Engineer: How does this minibinder sit on its target, a bacterial polyketide cyclase?

Target: MGVTQVKGRKVVVRQPLNVLFELFLDLNNFTRNLPDGIQEKSEIKSTADTLLAKVQGFEMGLKVDERTPYSSIKYVQYGKSPIAFVFKVLLNPINEAETEFHLELDAALSGFFKMMLGSKLQGAIDKVTDELEKGFNGVIKY

Starting binder: NFRRRVKIVLRAVKIFLSEIAEEVEEELERRRRRGRERGREEEEEEEELRRLLSFARALIYLLSP

Predicted structure:
């Protein structure tokens, strides 16, 4: 079983450390605000520690494996997910208004998936990092 | 505010899923171009790719505004 490891670049965002940690801390944060029709058309369920999506007969989920206040949150696969992974959000304080963060993803991909996706996961994580950087800096405008 | 931050994260998740779906779609297209002869192992791989694509597309749709 091959493990594909990617790390996003570190970015500094104009968000306080505690705000970002609390955002990722509770998985209900991401399901509580979904439109009601989405939850009825699919089974997207969460607790503070778990999130599970069943869509068109396929299932993937994640659970919080570790919380290290206020520096990291570690997620692993949950449910009948066909792909094993570890995903981390890592945070470092810069000052009271700014936080440095980066993302890490380890994915257990099968041979042909590793050949196809292995070199592409870095780009995908980089685009996610770009979007988070843009969004988190755009929320607090100078 | 906090809800705007949640939406930012959800948009980033949609971007990730879109990148994965695009790559799977391109791989399926490359396989179609290579020819008509397919062994059982190749058919199984293509079915796995289609399942992943279907899942990613469905989630992208559900996360769209």
């Amino acid at each position: 079983m091959g493990v594909t490891q990617v790390k996003g670049r570190k970015v500094v965002v104009r968000q306080p450390l505690n705000v970002l940690f609390e955002l990722f801390l509770d998985l209900n944060n991401f399901t509580r605000n979904l439109p009601d029709g989405i939850q009825e058309k699919s089974e997207i369920k969460s607790t503070a520690d778990t999130l599970l999506a069943k869509v068109q007969g396929f299932e993937m989920g994640l659970k919080v494996d570790e919380r290290t206040p206020y520096s990291s949150i570690k997620y692993v696969q949950y449910g009948k997910s066909p792909i094993a992974f570890v995903f981390k959000v890592l945070l470092n304080p810069i000052n009271e208004a700014e936080t440095e963060f980066h993302l890490e993803l380890d994915a257990a991909l099968s041979g042909f998936f590793k050949m196809m996706l292995g070199s592409k996961l870095q780009g995908a994580i980089d685009k996610v990092t770009d979007e988070l950087e843009k969004g988190f800096n755009g929320v607090i405008k100078y | 505010n906090f809800r705007r931050r949640v939406k930012i994260v959800l948009r980033a998740v949609k971007i990730f899923l879109s990148e994965i779906a695009e790559e799977v779609e391109e791989e399926l297209e490359r396989r179609r171009r290579r020819g008509r002869e397919r062994g059982r192992e190749e058919e199984e791989e293509e079915e796995e790719l289609r399942r992943l694509l279907s899942f990613a597309r469905a989630l992208i749709y559900l996360l769209s505004p």

Analyst: All structures and binding effects here are computational predictions, with no experimental measurements behind them. The binder's first helix lays Ile8, Val9 and Phe16 against hydrophobic target residues, including Phe30, Val128 and Leu132. Its second helix covers target Val55, Phe58, Phe112 and Phe113.

Engineer: Binder Phe2 touches target Leu23 and Asn29. How does Phe2Tyr affect recognition?

Analyst: Predicted recognition looks essentially the same. Tyrosine trades those contacts for a hydrogen bond to target Glu22, perhaps an even exchange. A replacement carries forward only if the design improves.

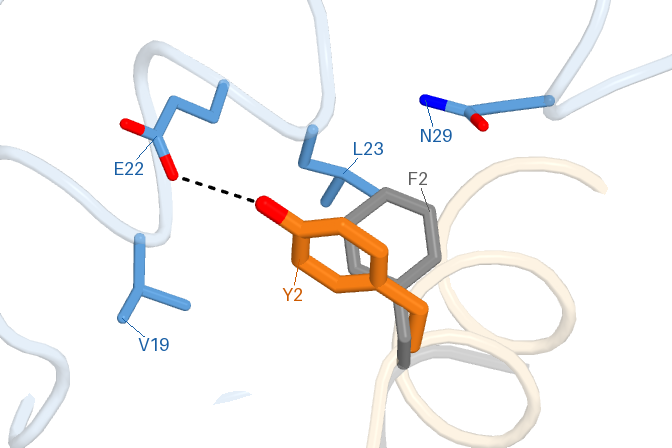
Phe2Tyr near target Glu22, Leu23 and Asn29, with the old side chain gray, the new orange and target residues blue. Here and below, any dashes link polar atoms that lie close in one sampled model; the text goes by what most predictions agree on, which may be fewer bonds.

Engineer: Arg4 grazes target Val139, Val6 meets Asn29 and Phe30, and Glu45 meets Phe112. How does Arg4Tyr/Val6Tyr/Glu45Met compare with the best design so far?

Analyst: It is predicted to bind comparably. Tyr6 hydrogen-bonds to the target's Leu23 backbone, but binder Phe2 loses its partners, possibly cancelling the gain.

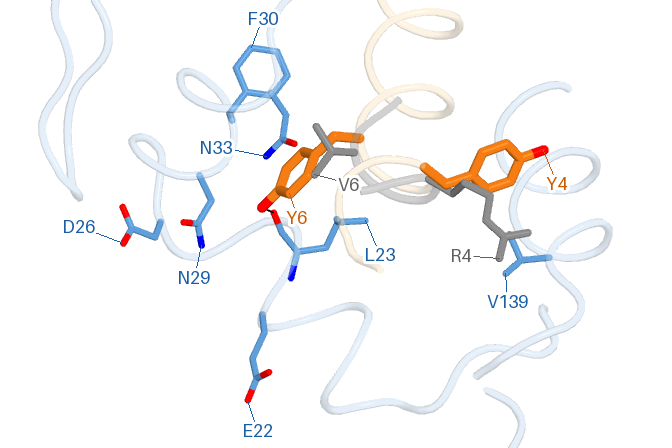
Arg4Tyr/Val6Tyr with target Leu23, Phe30 and Val139.

Engineer: Arg31 and Leu52 only brush the target, while Leu62 contacts its Ile38 and Val55. Does binding drop with Arg31Gln/Leu52Ile/Leu62Ile?

Analyst: No, it stays level in the prediction. Ile52 engages target Phe113 and Ile62 adds Ile44, but reshaping leucine apparently offers little.

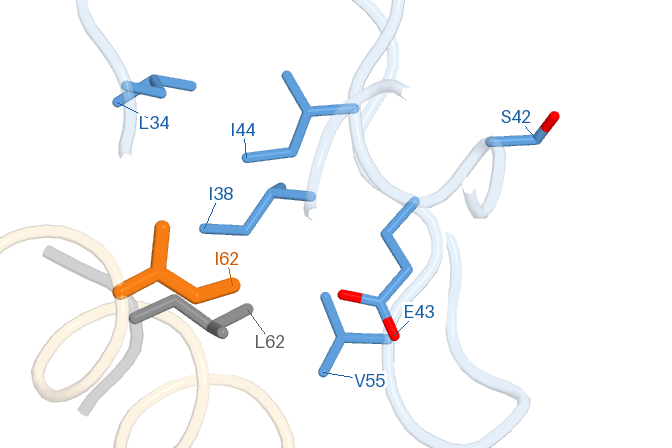
Leu62Ile with target Ile38, Ile44 and Val55.

Engineer: Arg5 hydrogen-bonds to target Gln15 and lies against Val19, Leu23 and Phe136. Is Arg5Ser/Val6Ile/Arg31Met enhancing, neutral or detrimental?

Analyst: Neutral, as modelled. Ser5 keeps only target Leu23, while Ile6 adds Leu23 and Asn33. Arginine's hydrogen bond seems dispensable in this combination.

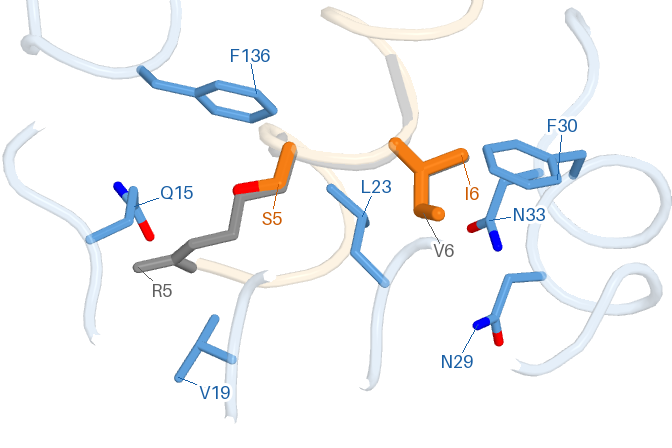
Arg5Ser/Val6Ile with target Gln15, Leu23 and Asn33.

Engineer: Phe55 rests on target Phe58, Glu59 and Met60, and Ala58 on Val55. What does Arg5Asn/Phe55Tyr/Ala58Gly do to recognition?

Analyst: Computed recognition hardly changes. Asn5 retains the bond to target Gln15 and Tyr55 adds Pro82, while Gly58 loosens from Val55. These effects may offset each other.

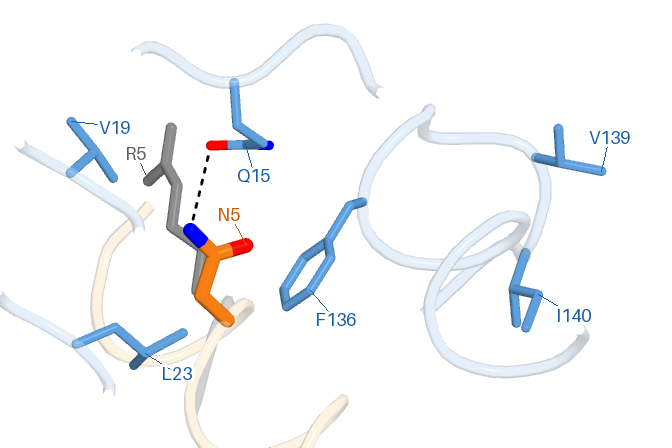
Arg5Asn with target Gln15, Leu23 and Phe136.

Engineer: Glu48 leans on target Phe113. How does Arg5Leu/Glu48Ala/Leu62Phe compare?

Analyst: Expected binding is comparable. Leu5 stays against target Leu23 and Phe136, Ala48 nearly loses touch, and Phe62 exchanges Val55 for Ser42 and Ile44. The added hydrophobicity brings no evident net benefit.

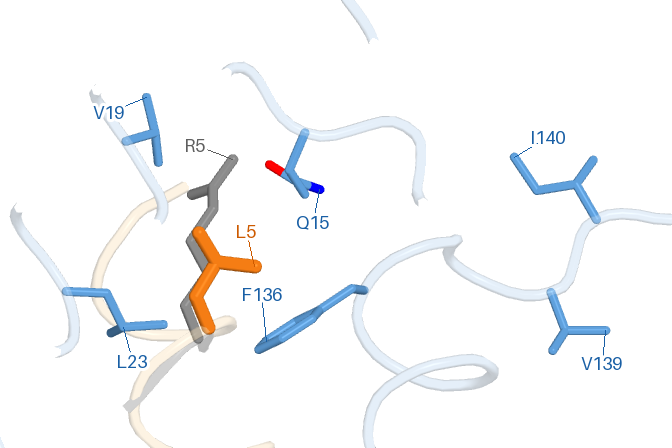
Arg5Leu with target Gln15, Leu23 and Phe136.

Engineer: Val9 sits against target Leu23, Phe24 and Phe30. Does Val9Tyr/Glu48Tyr/Phe55His weaken binding?

Analyst: No, predicted binding holds. Tyr48 hydrogen-bonds to the target's Pro82 backbone, perhaps compensating as Tyr9 loses Leu23 and His55 loses Glu59 and Met60.

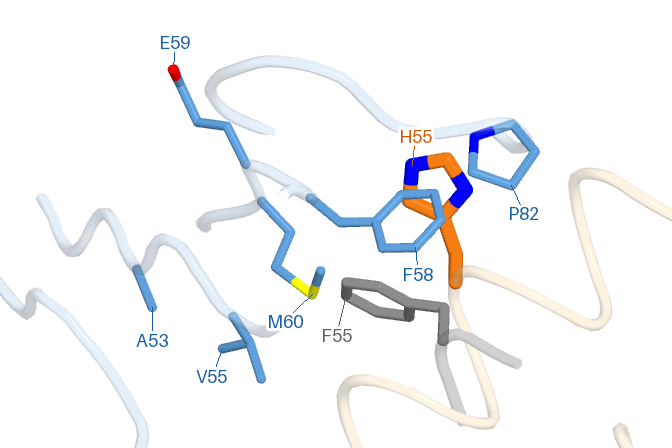
Phe55His with target Phe58, Met60 and Pro82.

Engineer: Glu23 touches target Leu117 and Lys120. How would you classify Val9Met/Glu23Gln/Leu62Met?

Analyst: Computationally neutral. Met9 and Gln23 keep the same partners, and Met62 adds target Ile44. Flexible methionine probably adapts to both hydrophobic sites.

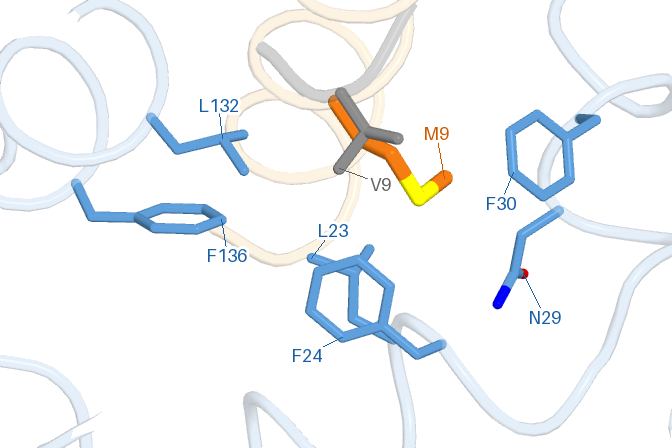
Val9Met with target Leu23, Phe24 and Phe30.

Engineer: Arg5 still has its bond to target Gln15. How does Arg5Glu alone affect recognition?

Analyst: Predicted recognition improves, making this the best design so far. Glu5 keeps target Leu23 and Phe136 but loses Gln15 and Val19, so the contacts don't explain the gain. Since serine, asparagine and leucine brought none in their combinations, the negative charge may matter, perhaps by easing repulsion among the binder's nearby arginines.

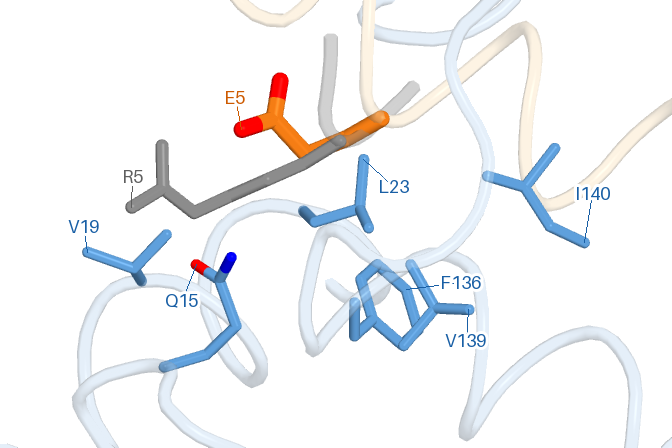
Arg5Glu with target Gln15, Leu23 and Phe136.

Engineer: With Glu5 carried forward, Tyr61 touches target Lys41 and Gln56, with a backbone hydrogen bond to Lys41. How does Tyr61Ala compare?

Analyst: It is modelled to bind comparably. Alanine makes no lasting contact, suggesting that this ring contributes little.

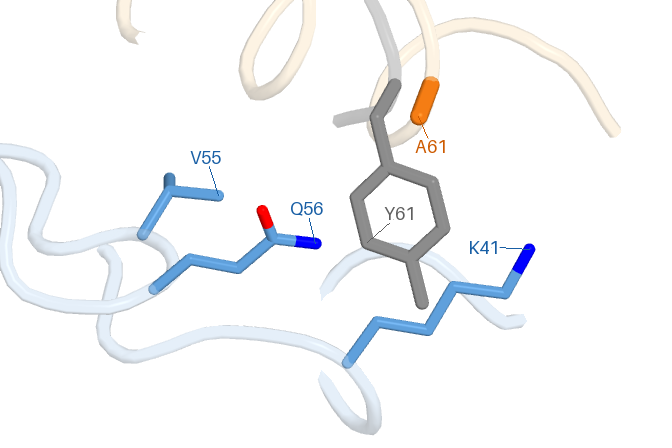
Tyr61Ala with target Lys41 and Gln56.

Engineer: Ile15 lies against target Glu131. Does binding go down with Ile15Lys?

Analyst: Yes, predicted binding falls. Lysine reaches target Lys127 and Glu131 without forming a salt bridge, and binder Arg11 and Ala12 lose their packing against Glu131. Another positive charge beside target Lys127 may unsettle this patch.

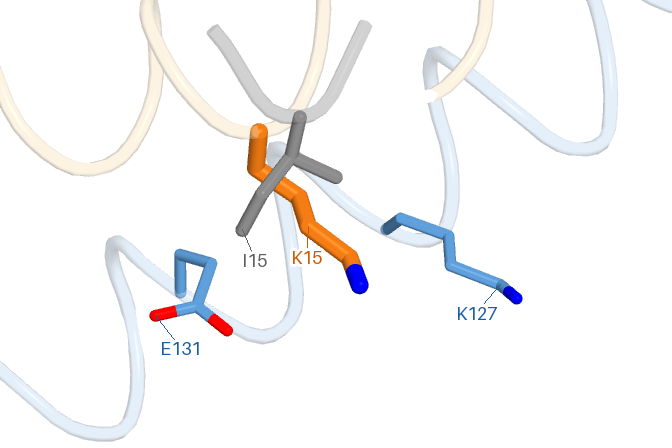
Ile15Lys with target Lys127 and Glu131.

Engineer: Leu62 still contacts target Ile38 and Val55. Is Leu62Tyr enhancing, neutral or detrimental?

Analyst: Neutral, by prediction. Tyrosine keeps target Ile38 and swaps Val55 for Glu43. Every residue tried here retains Ile38, so the site seems to accept varied shapes.

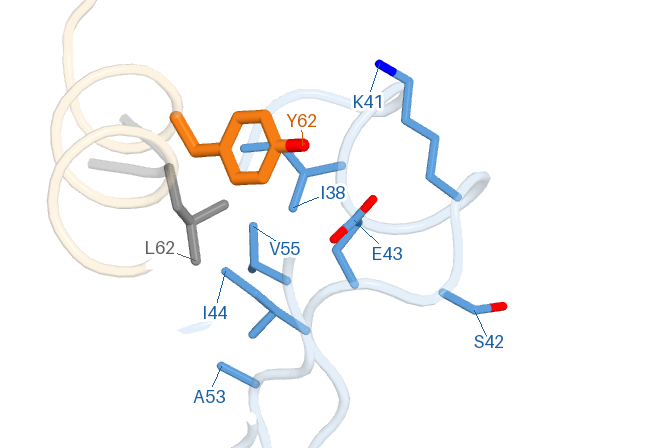
Leu62Tyr with target Ile38, Glu43 and Val55.

Engineer: Glu48 meets target Phe113, Arg51 now has no stable partner, and Phe55 touches Phe58, Met60 and Pro82. What happens to recognition with Glu48Asp/Arg51Glu/Phe55Tyr?

Analyst: Computed recognition improves, and this becomes the best design so far. Asp48 adds target Phe112, Tyr55 keeps the ring's partners, and Glu51 remains unengaged. Binder Leu52 gains target Pro82 and Ile83, so the second helix may seat more snugly. No single replacement can be credited, and Tyr55 also appeared in a neutral design.

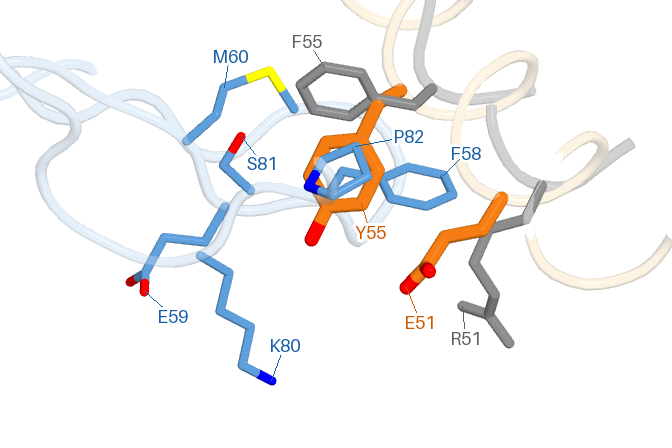
Arg51Glu/Phe55Tyr with target Phe58, Met60 and Pro82.

Engineer: On that new background, Ile8 contacts target Leu132, Gly135, Phe136 and Tyr142. How does Ile8Thr compare?

Analyst: Predicted binding is comparable. Threonine keeps all but target Tyr142, probably because its branched shape resembles isoleucine's.

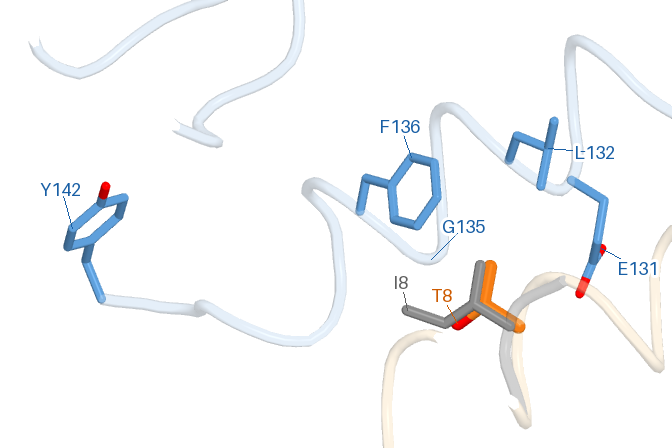
Ile8Thr with target Leu132, Phe136 and Tyr142.

Engineer: Glu45 touches target Phe112, and Leu49 touches Phe112, Phe113 and Met116. Does Ile8Thr/Glu45Gln/Leu49Ala lower binding?

Analyst: No, modelled binding stays level. Ala49 retains only target Phe112, while Thr8 now hydrogen-bonds to Tyr142. Leucine's bulk appears dispensable, at least in this company.

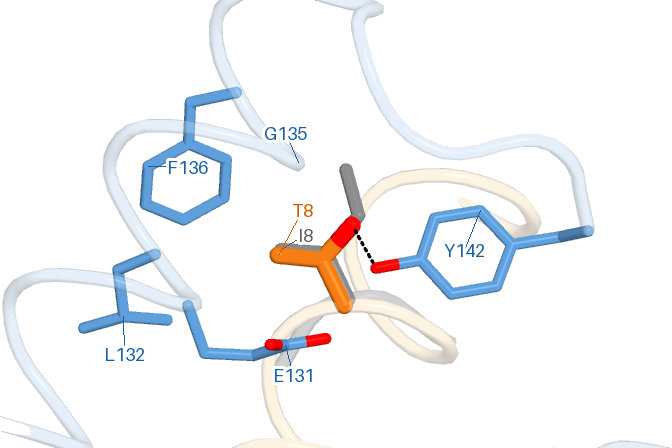
Ile8Thr with target Gly135, Phe136 and Tyr142.

Engineer: Glu5 meets target Leu23 and Phe136, Lys7 meets Pro35 and Tyr142, and Leu49 has its hydrophobic partners. How would you classify Glu5Lys/Lys7Met/Leu49Asp?

Analyst: Detrimental, in the prediction. Lys5 hydrogen-bonds to target Gln15, but Met7 disengages and Asp49 keeps only Phe113. Restoring positive charge at position 5, losing the contacts of Lys7 or placing a carboxylate against a hydrophobic patch could each be responsible.

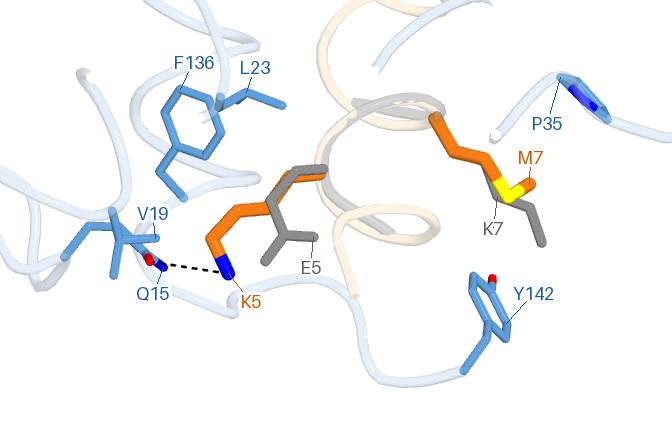
Glu5Lys/Lys7Met with target Gln15, Pro35 and Tyr142.

Engineer: Ala56 has no persistent target contact. How does Ala56Leu affect recognition?

Analyst: Predicted recognition is essentially unchanged. Leucine finds no partner either, so the extra bulk probably lies outside the interface.

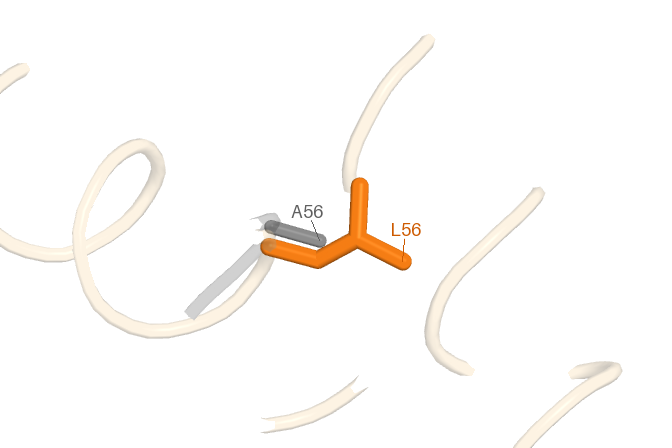
Ala56Leu, with no target residue close enough to be drawn.

Engineer: Glu45 rests against target Phe112. How does Glu45Gln alone compare?

Analyst: It is expected to bind comparably. Glutamine keeps that contact, which presumably needs no charge.

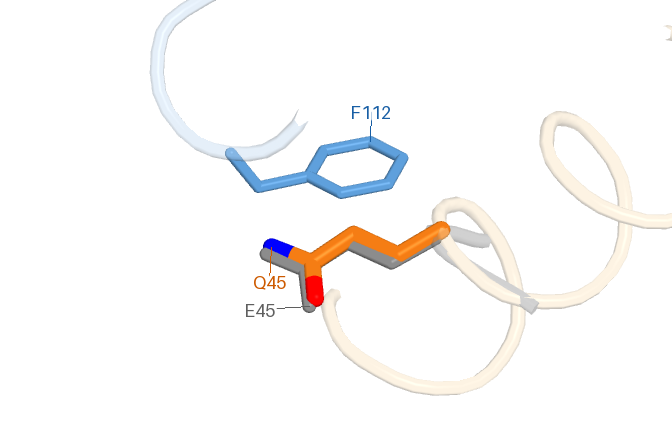
Glu45Gln with target Phe112.

Engineer: Which design is best overall?

Analyst: The one carrying Arg5Glu/Glu48Asp/Arg51Glu/Phe55Tyr. It is predicted to bind better than the start, and its interface is modelled with confidence.

Final binder: NFRREVKIVLRAVKIFLSEIAEEVEEELERRRRRGRERGREEEEEEEDLRELLSYARALIYLLSP

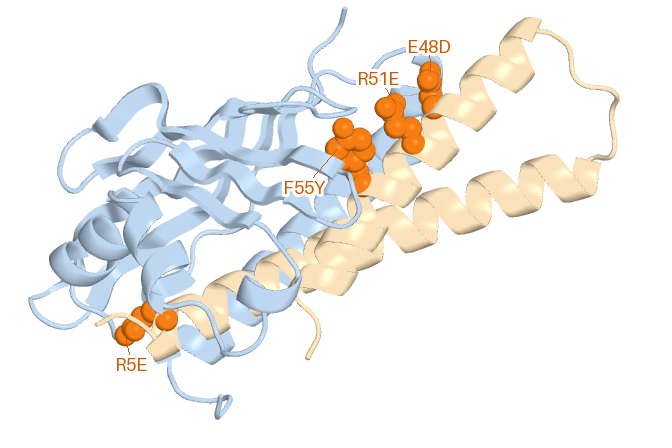
The final complex, target pale blue and binder pale orange, with side chains that differ from the start as orange spheres.

Engineer: What does this target want from a binder?

Analyst: The predictions favor two helices with largely hydrophobic contact faces. On the first, binder Ile8, Val9 and Ala12 cover target Phe24, Phe30, Leu132 and Phe136, while Phe16 nestles among Leu105, Leu121, Ile125 and Val128. Binder Arg11 and Glu19 form salt bridges with target Glu131 and Lys127. Positions 11, 12, 16 and 19 were never varied, so their importance is inferred from contacts.

On the second helix, binder Leu49 and Leu52 meet target Phe113, an aromatic ring at 55 meets Phe58 and Pro82, and various large, uncharged side chains at 62 suit Ile38.

The predictions prefer glutamate at binder position 5, isoleucine over lysine at 15, and Asp48, Glu51 and Tyr55 as a set. They argue against Lys15 and the combination of Lys5, Met7 and Asp49, and give no reason to add bulk at 56 or 62.